# Reshaping a nanobody against a MarR-type protein

The starting design was a 112-residue nanobody (VHH) modeled against an HTH MarR-type domain-containing protein from Bacillales, possibly just one domain of it. All structures and binding outcomes here are predictions drawn from modeled interfaces, not measurements.

Target sequence: MQQTSIFKLIHAIEFMNNENIKRFTKAFPYPLGISPILVLGELQTKGPQKQVELAETVGYTKGAMTSIASKLVNLGLVERLYDENDHRTIRLNITAEGEKALIIAHEIGKKVFMELFEVLSEEEINQYLRIQEKLVNGIQSRK

Starting nanobody: EVQLVESGGGLVQAGGSLRLSCVASGITSGLELMAWYRQPPGNERDWVATIVKDNTLYADSVKGRFTVSRDNAKNTLYLQMNSLEPEDTATYYCWDIDDEIWGQGTLVTVSS

Computed backbone of the complex, before any changes:
């Protein structure tokens, strides 16, 4: 039945995601999950931001963002910037070490993804890409 | 088959220096994704440093004192350890992230 095939696909996607996370965590030196790495990426792309703004952008609660920010600051990957005229205004900024960590995270992630696709032919990869593009377009067409 | 062989360990007094070597053979992607770990006596392995392409990261406990480098012509990864402290006493391992292979380790003992 069509629903049974969809649930098999969902299960396979979950399995692949879990395996990728395990391999990434084993290779990446910091005890950081995906959420802190997304925060680093946002700071690299858009520059220094207030913690409240960052939480809204990435969709986390204030408490979750506070925990992520503290962990990143303690690891030296993010710094807190204070306004000279208003010490109550604090922005988070990625450090040089944070940028190195992000590059390393991306390279390890690429290794994990490339290995996933080694069992596929070039034609199979192209077919998969076309299917994924249909799904992405469907999402973008819905608000 | 991939093999990593560490060397250069030994006994050194606090404040001293050592240079560890990790000679690689049979690795598939060169020395692009490598790390150093250490295991203090009776403890778990601790991360020391990672080098991925031209980017390096160091654990806080060794930052400023240890430097990772490599010589691709010799298939060798290095760990330069300066200003050694008794807390640096451990067996040091190199690790190939890409092939997920450990070396045998080399013992470093730092005396007071």
């Amino acid at each position: 039945m069509q629903q049974t095939s969809i649930f098999k696909l969902i299960h396979a996607i979950e399995f692949m995601n879990n395996e990728n996370i395990k391999r990434f965590t084993k290779a990446f030196p910091y005890p950081l999950g995906i959420s802190p790495i997304l925060v680093l990426g946002e700071l690299q792309t858009k520059g220094p931001q207030k913690q409240v703004e960052l939480a809204e952008t990435v969709g986390y609660t204030k408490g979750a963002m506070t925990s992520i920010a503290s962990k990143l600051v303690n690891l030296g990957l993010v710094e807190r910037l204070y306004d000279e005229n208003d010490h109550r205004t604090i922005r988070l900024n990625i450090t040089a070490e944070g940028e190195k960590a992000l590059i390393i995270a991306h390279e390890i992630g690429k290794k994990v993804f490339m290995e996933l696709f080694e069992v596929l032919s070039e034609e199979e990869i192209n077919q998969y890409l076309r299917i994924q593009e249909k799904l992405v377009n469907g999402i973008q067409s819905r608000k | 088959e991939v093999q990593l062989v560490e060397s250069g360990g030994g006994l050194v007094q606090a404040g001293g220096s050592l240079r560890l070597s990790c000679v690689a053979s049979g690795i598939t992607s060169g020395l692009e994704l490598m790390a150093w770990y250490r295991q203090p006596p009776g403890n778990e392995r601790d991360w020391v440093a990672t080098i991925v392409k031209d980017n390096t990261l160091y654990a806080d406990s060794v930052k400023g004192r240890f430097t990772v480098s490599r010589d691709n012509a010799k298939n060798t990864l290095y760990l330069q350890m300066n200003s050694l402290e008794p807390e640096d006493t451990a067996t040091y391992y190199c690790w190939d992230i890409d092939d997920e292979i450990w070396g045998q380790g080399t013992l470093v003992t730092v005396s007071s």

Numbering runs sequentially along each chain rather than following an antibody scheme.

The nanobody lay across a mostly helical surface. Its CDR2 covered the target's stretch from K100 to E107, while L33 in CDR1 rested on target K111. CDR3 reached target R23, K26, A27 and K111. From the framework, W47 lay against the target loop at P29 and Y30, and K63 paired with target E97.

Each variant was built on the best design so far, called the baseline, and compared with it. Swap positions always belong to the nanobody.

## Around target I104 and K111

The first variant, V to I at position 52, was predicted to perform far worse than the baseline. V52 had nestled against target I104 and E107, but with isoleucine the model found no reliable placement for the nanobody. The swap added only a methylene group, suggesting little spare room there.

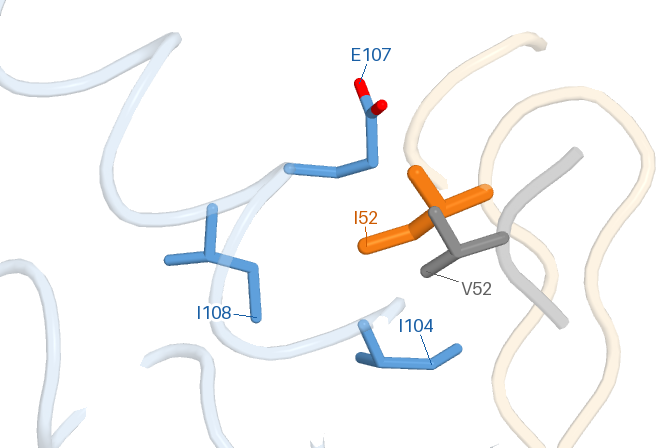
V to I at 52 near target I104, E107 and I108, with the old side chain gray, the new one orange and target residues blue. Dashes in these pictures mark polar contacts in a single prediction; a bond that most other predictions lack is treated as absent in the text.

According to the model, D to I at position 98 left binding about the same. D98 had touched target K111 and hydrogen-bonded to it through the backbone, while lying near the like-charged target E115. Isoleucine still touched K111, and its backbone bonded to target R23 instead. However, the nanobody's D99 now approached E115, so the repulsion may simply have moved.

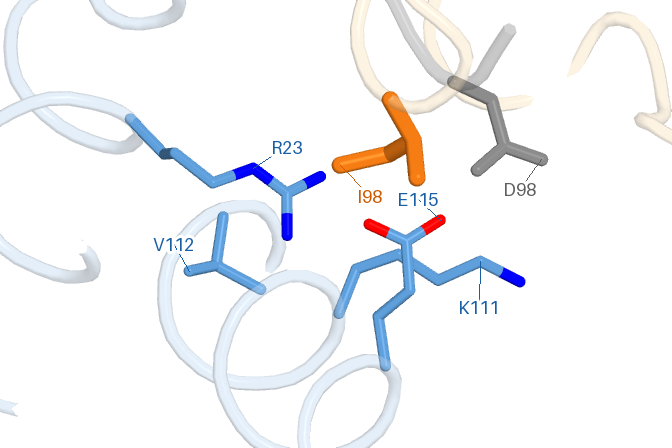
D to I at 98, with target R23, K111 and E115.

Next came L to D at position 33, and the predicted verdict was a large loss. Leucine had leaned on target K111, whereas aspartate yielded no dependable complex. An acid beside lysine can look attractive, but lysine's long stem is nonpolar, and that was probably what this position needed to cover.

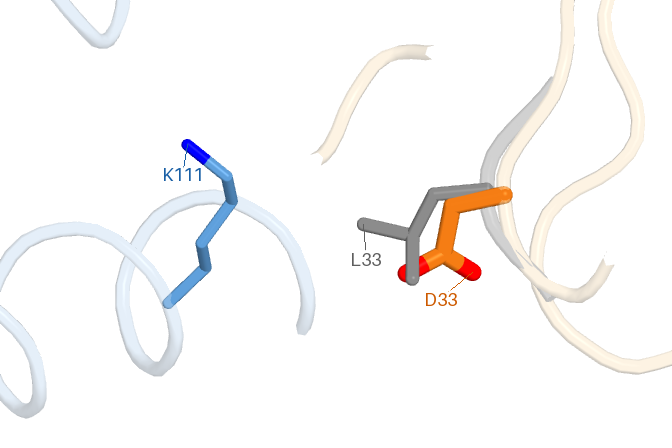
L to D at 33, overlaid on the earlier pose beside target K111.

A variant combining L to I at position 33 with T to E at position 50 was computed to fare far worse than the baseline. L33 had met target K111, and T50 had only grazed target P29 and I104. No convincing pose remained. Burying an acid near nonpolar residues could be costly, though either swap might have been responsible.

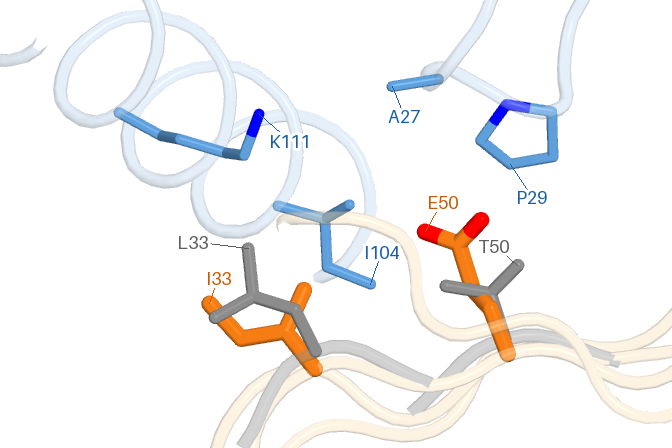
L to I at 33 and T to E at 50, overlaid on the earlier pose near target P29, I104 and K111.

In the model, L to F at position 33 together with N to Y at position 55 increased binding. Where leucine had reached only target K111, phenylalanine also covered target E107 and I108. Tyrosine kept asparagine's partners, target I103 and I104, while the nanobody's W95 lost touch with target K26 and A27. Broader nonpolar coverage plausibly helped, although neither swap was tested alone. This variant became the baseline.

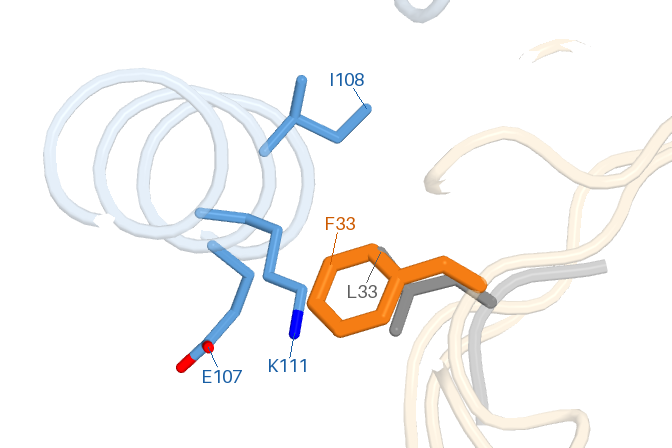
L to F at 33, with target E107, I108 and K111.

For V to R at position 52, the prediction was a large loss. Valine's fit against target I104 and E107 gave way to a complex the model could not place reliably. Arginine might in principle have paired with E107, but like isoleucine it was probably too big for the space.

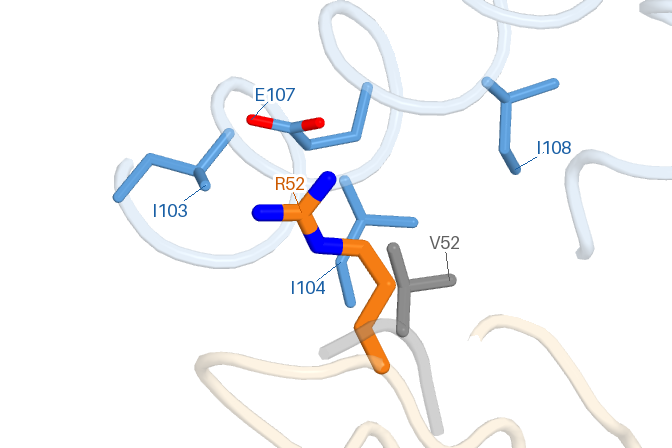
V to R at 52, overlaid on the earlier pose near target I104, E107 and I108.

## CDR2 and the neighboring loops

The variant with Y to W at position 55 was predicted to perform on par with the baseline. Tryptophan retained tyrosine's contacts with target I103 and I104 and extended to target K100. The extra reach brought no evident benefit, so tyrosine stayed.

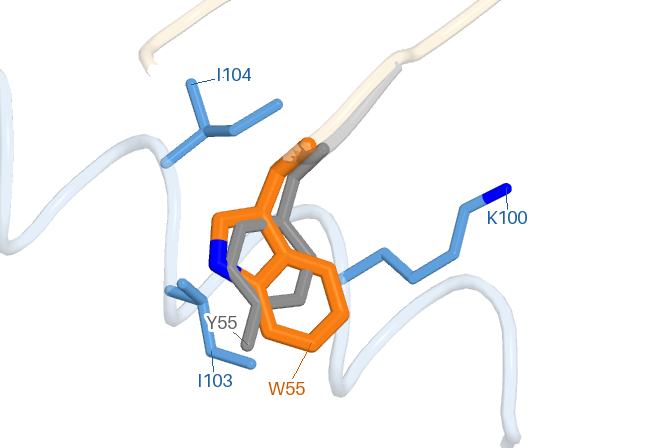
Y to W at 55, with target K100, I103 and I104.

Modeling indicated that F to W at position 33 with T to Y at position 50 sharply decreased binding. Tryptophan covered target E107, I108 and K111, just as phenylalanine had. Tyrosine pressed on target P29, which threonine had only brushed, and hydrogen-bonded to the backbone of target A27. The nanobody's E100 gained contact with target K26 but lost its salt bridge to target R23. These contacts hardly explained so large a drop, though crowding by the bigger rings was possible.

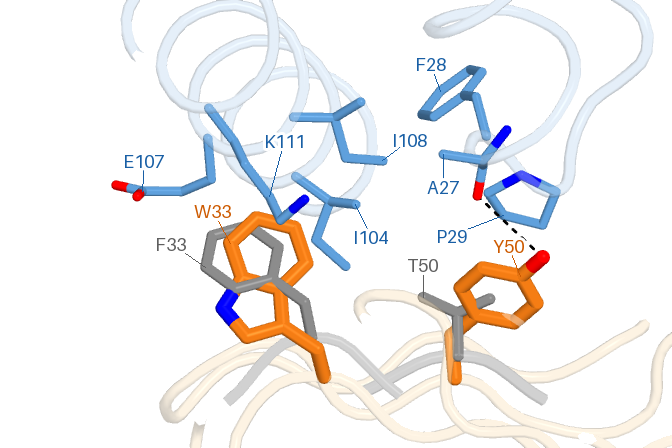
F to W at 33 and T to Y at 50, with target A27, P29, E107, I108 and K111.

Swapping D to Y at position 98 drew a neutral verdict from the model. In this baseline, D98 formed a salt bridge with target K111 while still lying near target E115. Tyrosine gave up that bridge, lay against both residues and hydrogen-bonded to target E118, and the nanobody's W95 returned to target K26 and A27. The gains and losses apparently balanced.

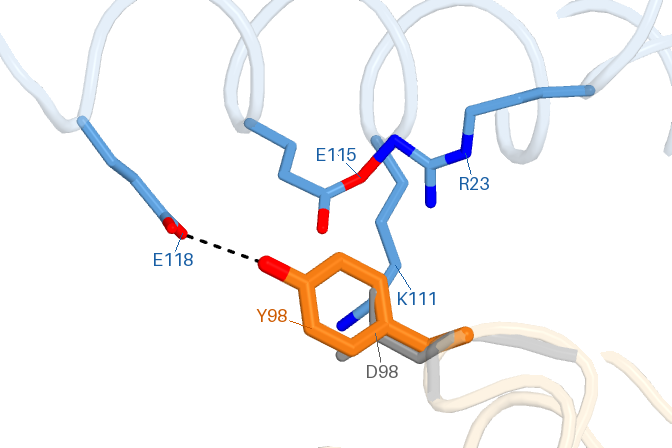
D to Y at 98, with target K111, E115 and E118.

With Y to I at position 55, predicted performance matched the baseline. Isoleucine kept target I104 but exchanged I103 for K100, and the nanobody's W95 touched target K26. Together with the tryptophan result, this suggested a tolerant position that did not require a ring.

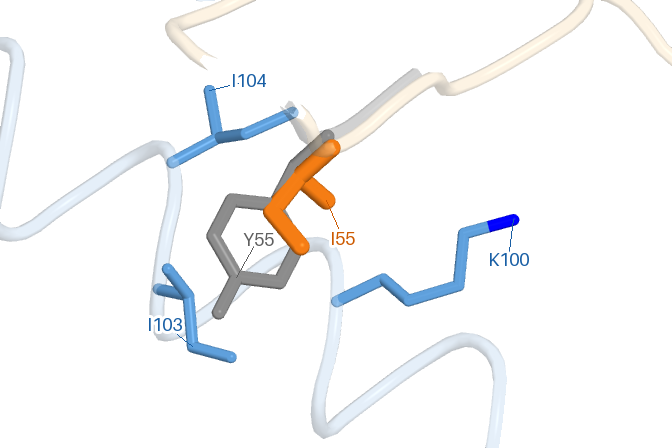
Y to I at 55, with target K100, I103 and I104.

According to the model, T to E at position 56 plus L to Y at position 57 greatly weakened binding. The backbone of T56 had hydrogen-bonded to target K100, and L57 had sat among target Y30, K100, A101 and I104. The variant had no trustworthy pose. Tyrosine may have overfilled leucine's niche, but the acid's role could not be separated.

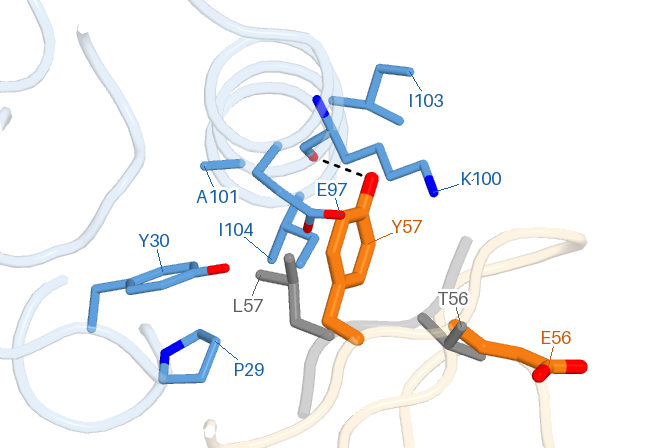
T to E at 56 and L to Y at 57, overlaid on the earlier pose near target Y30, K100, A101 and I104.

## Where CDR1 and CDR3 meet the target

F to E at position 33 was paired with E to W at position 100, and the computed verdict was a large loss. F33 had covered target E107, I108 and K111, while the nanobody's E100 had formed salt bridges with target R23 and K26. The model could no longer settle on a complex. Either placing an acid near E107 or removing the partner of those basic residues could have done the damage.

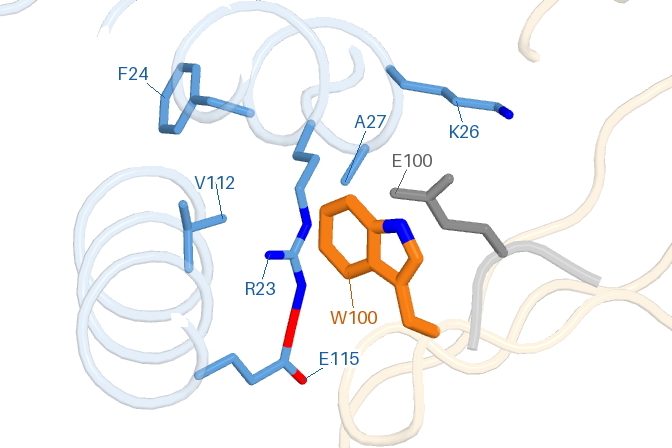
E to W at 100, overlaid on the earlier pose near target R23, K26 and A27.

The variant with I to L at position 97 was expected to bind about as well as the baseline. Leucine touched target A27 as isoleucine had and added a backbone hydrogen bond to target R23, while the nanobody's W95 regained target K26 and A27. Either isomer seemed adequate here.

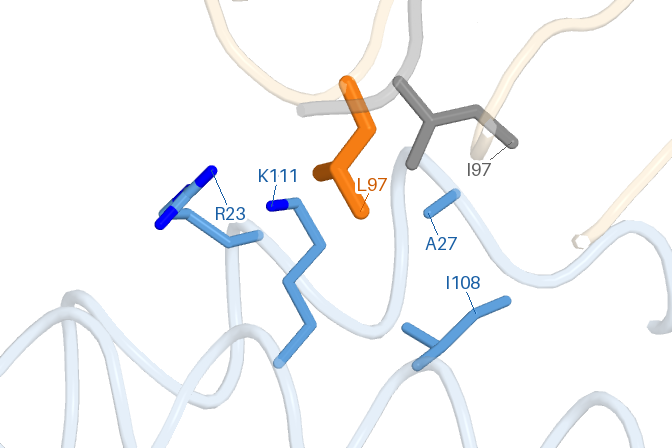
I to L at 97, with target R23 and A27.

In the model, F to I at position 33 with D to E at position 98 decreased binding. Isoleucine held target I108 and K111 but lost E107. Glutamate kept the salt bridge to K111, yet lay near target E118 as well as E115. The nanobody's W95 again met target K26 and A27, and its I97 backbone bonded to target R23. Reduced coverage, added repulsion or both may have outweighed those additions.

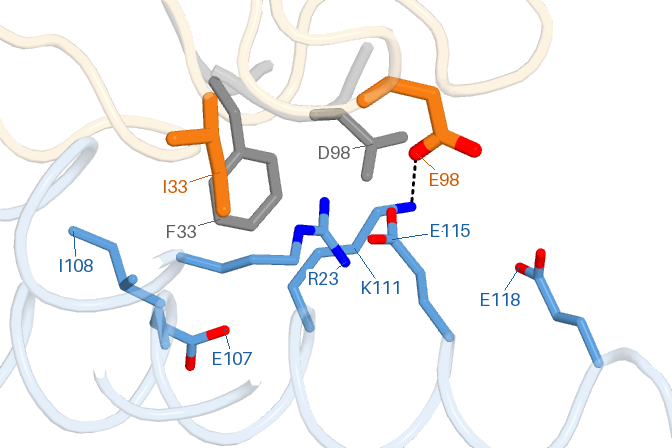
F to I at 33 and D to E at 98, with target E107, I108, K111, E115 and E118.

D to I at position 98 was then tried on the baseline carrying F33 and Y55, and the predicted verdict was a gain. Isoleucine gave up the salt bridge to target K111 but still lay against it, removed the acid beside target E115 and formed a backbone hydrogen bond to target R23. This time the nanobody's D99 made no new approach to E115, which may explain why a previously neutral swap helped. Removing the charge was evidently not sufficient, since tyrosine had done that too. This variant became the baseline.

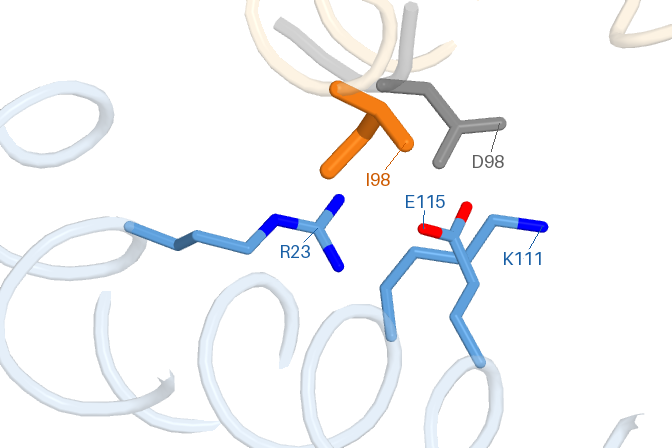
D to I at 98, with target R23, K111 and E115.

## CDR2 along the target helix

The variant with K to N at position 53 and D to E at position 54 was predicted to perform on par with the baseline. K53 had formed a salt bridge with target E107 but sat near the like-charged target K110. Asparagine hydrogen-bonded to E107 instead, perhaps giving up attraction and repulsion in similar measure. Neither acid at position 54 made lasting contact.

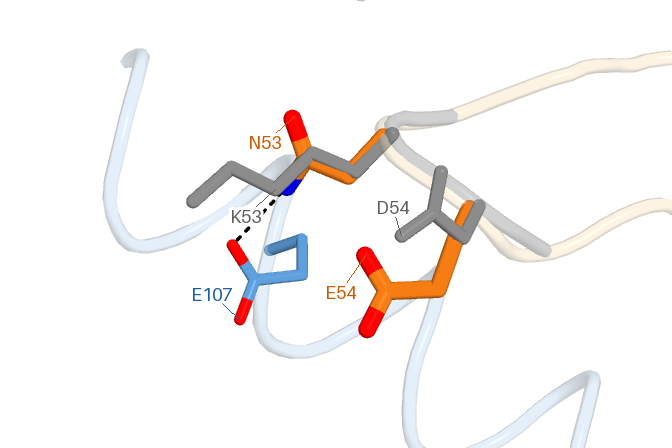
K to N at 53 and D to E at 54, with target E107.

Modeling indicated that L to Y at position 57 with I to L at position 98 strongly decreased binding. L57 had fitted among target Y30, K100, A101 and I104, and I98 had engaged target R23 and K111, but no credible pose survived. Both variants containing Y57 ended this way, making it the likelier cause, although it was never tested alone.

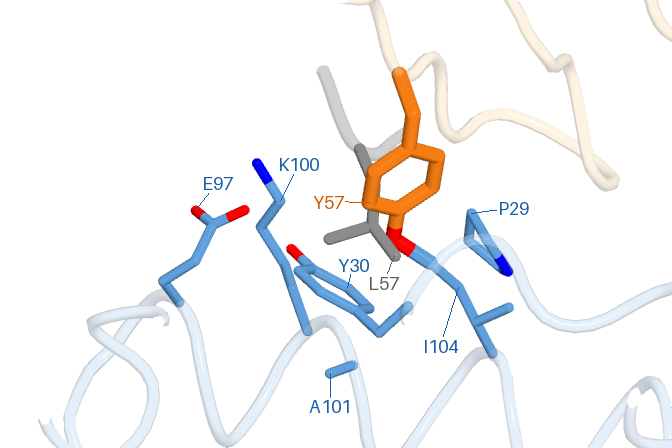
L to Y at 57, overlaid on the earlier pose near target Y30, K100, A101 and I104.

For L to I at position 57, the computed verdict was neutral. Isoleucine kept target Y30 and I104, gained P29, and lost K100 and A101. The salt bridge between the nanobody's K63 and target E97 also disappeared. The niche seemed to accept a different shape of the same size, and leucine stayed.

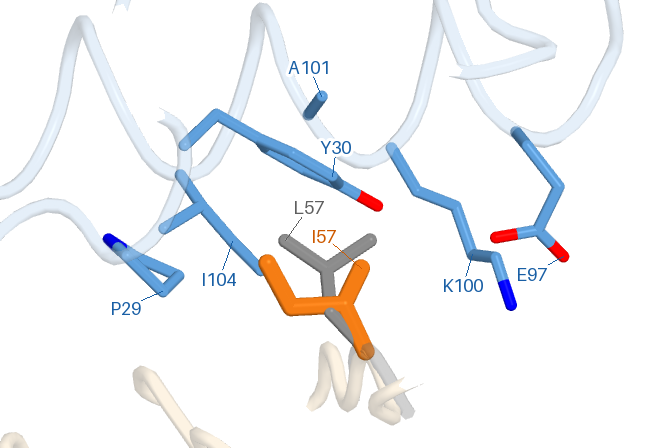
L to I at 57, with target P29, Y30, K100, A101 and I104.

## What this target wants from a binder

The best design carried L to F at position 33, N to Y at position 55 and D to I at position 98. It was predicted to bind far better than the starting nanobody, with a confidently modeled interface.

Final nanobody: EVQLVESGGGLVQAGGSLRLSCVASGITSGLEFMAWYRQPPGNERDWVATIVKDYTLYADSVKGRFTVSRDNAKNTLYLQMNSLEPEDTATYYCWDIIDEIWGQGTLVTVSS

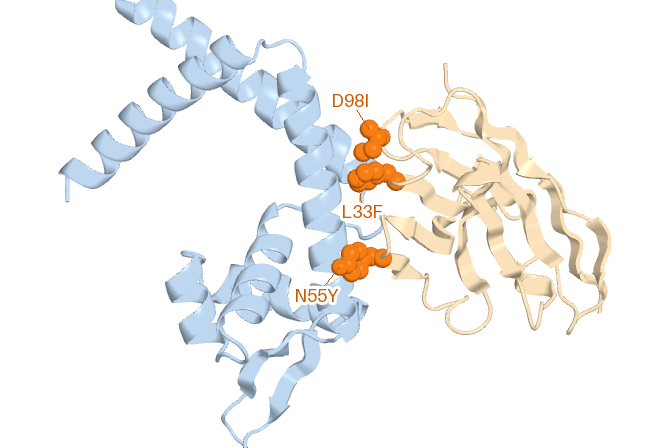
The final complex, with the target pale blue, the nanobody pale orange and side chains that differ from the start as orange spheres.

The predictions favored a closely fitted nonpolar center over target I104, I108 and the stem of K111. That meant phenylalanine at position 33, a compact valine at 52, and leucine or isoleucine at 57. Position 55 accepted tyrosine, tryptophan or isoleucine. In CDR3, either leucine or isoleucine suited position 97, and isoleucine was preferred at 98, near the acidic target E115, once F33 and Y55 were present.

Around that center, the nanobody's W47 covered target P29 and Y30, its T56 backbone bonded to target K100, and its E100 paired with target K26, though none was tested alone. The salt bridges from its K53 and K63 appeared dispensable.

The predictions argued against larger side chains at 52 and acids at 33. On evidence from paired swaps only, they also discouraged tyrosine at 57, glutamate or tyrosine at 50, and glutamate at 98. Extra contacts alone often brought no predicted gain, so the modeled target appeared to reward fit and compatible charge more than bulk.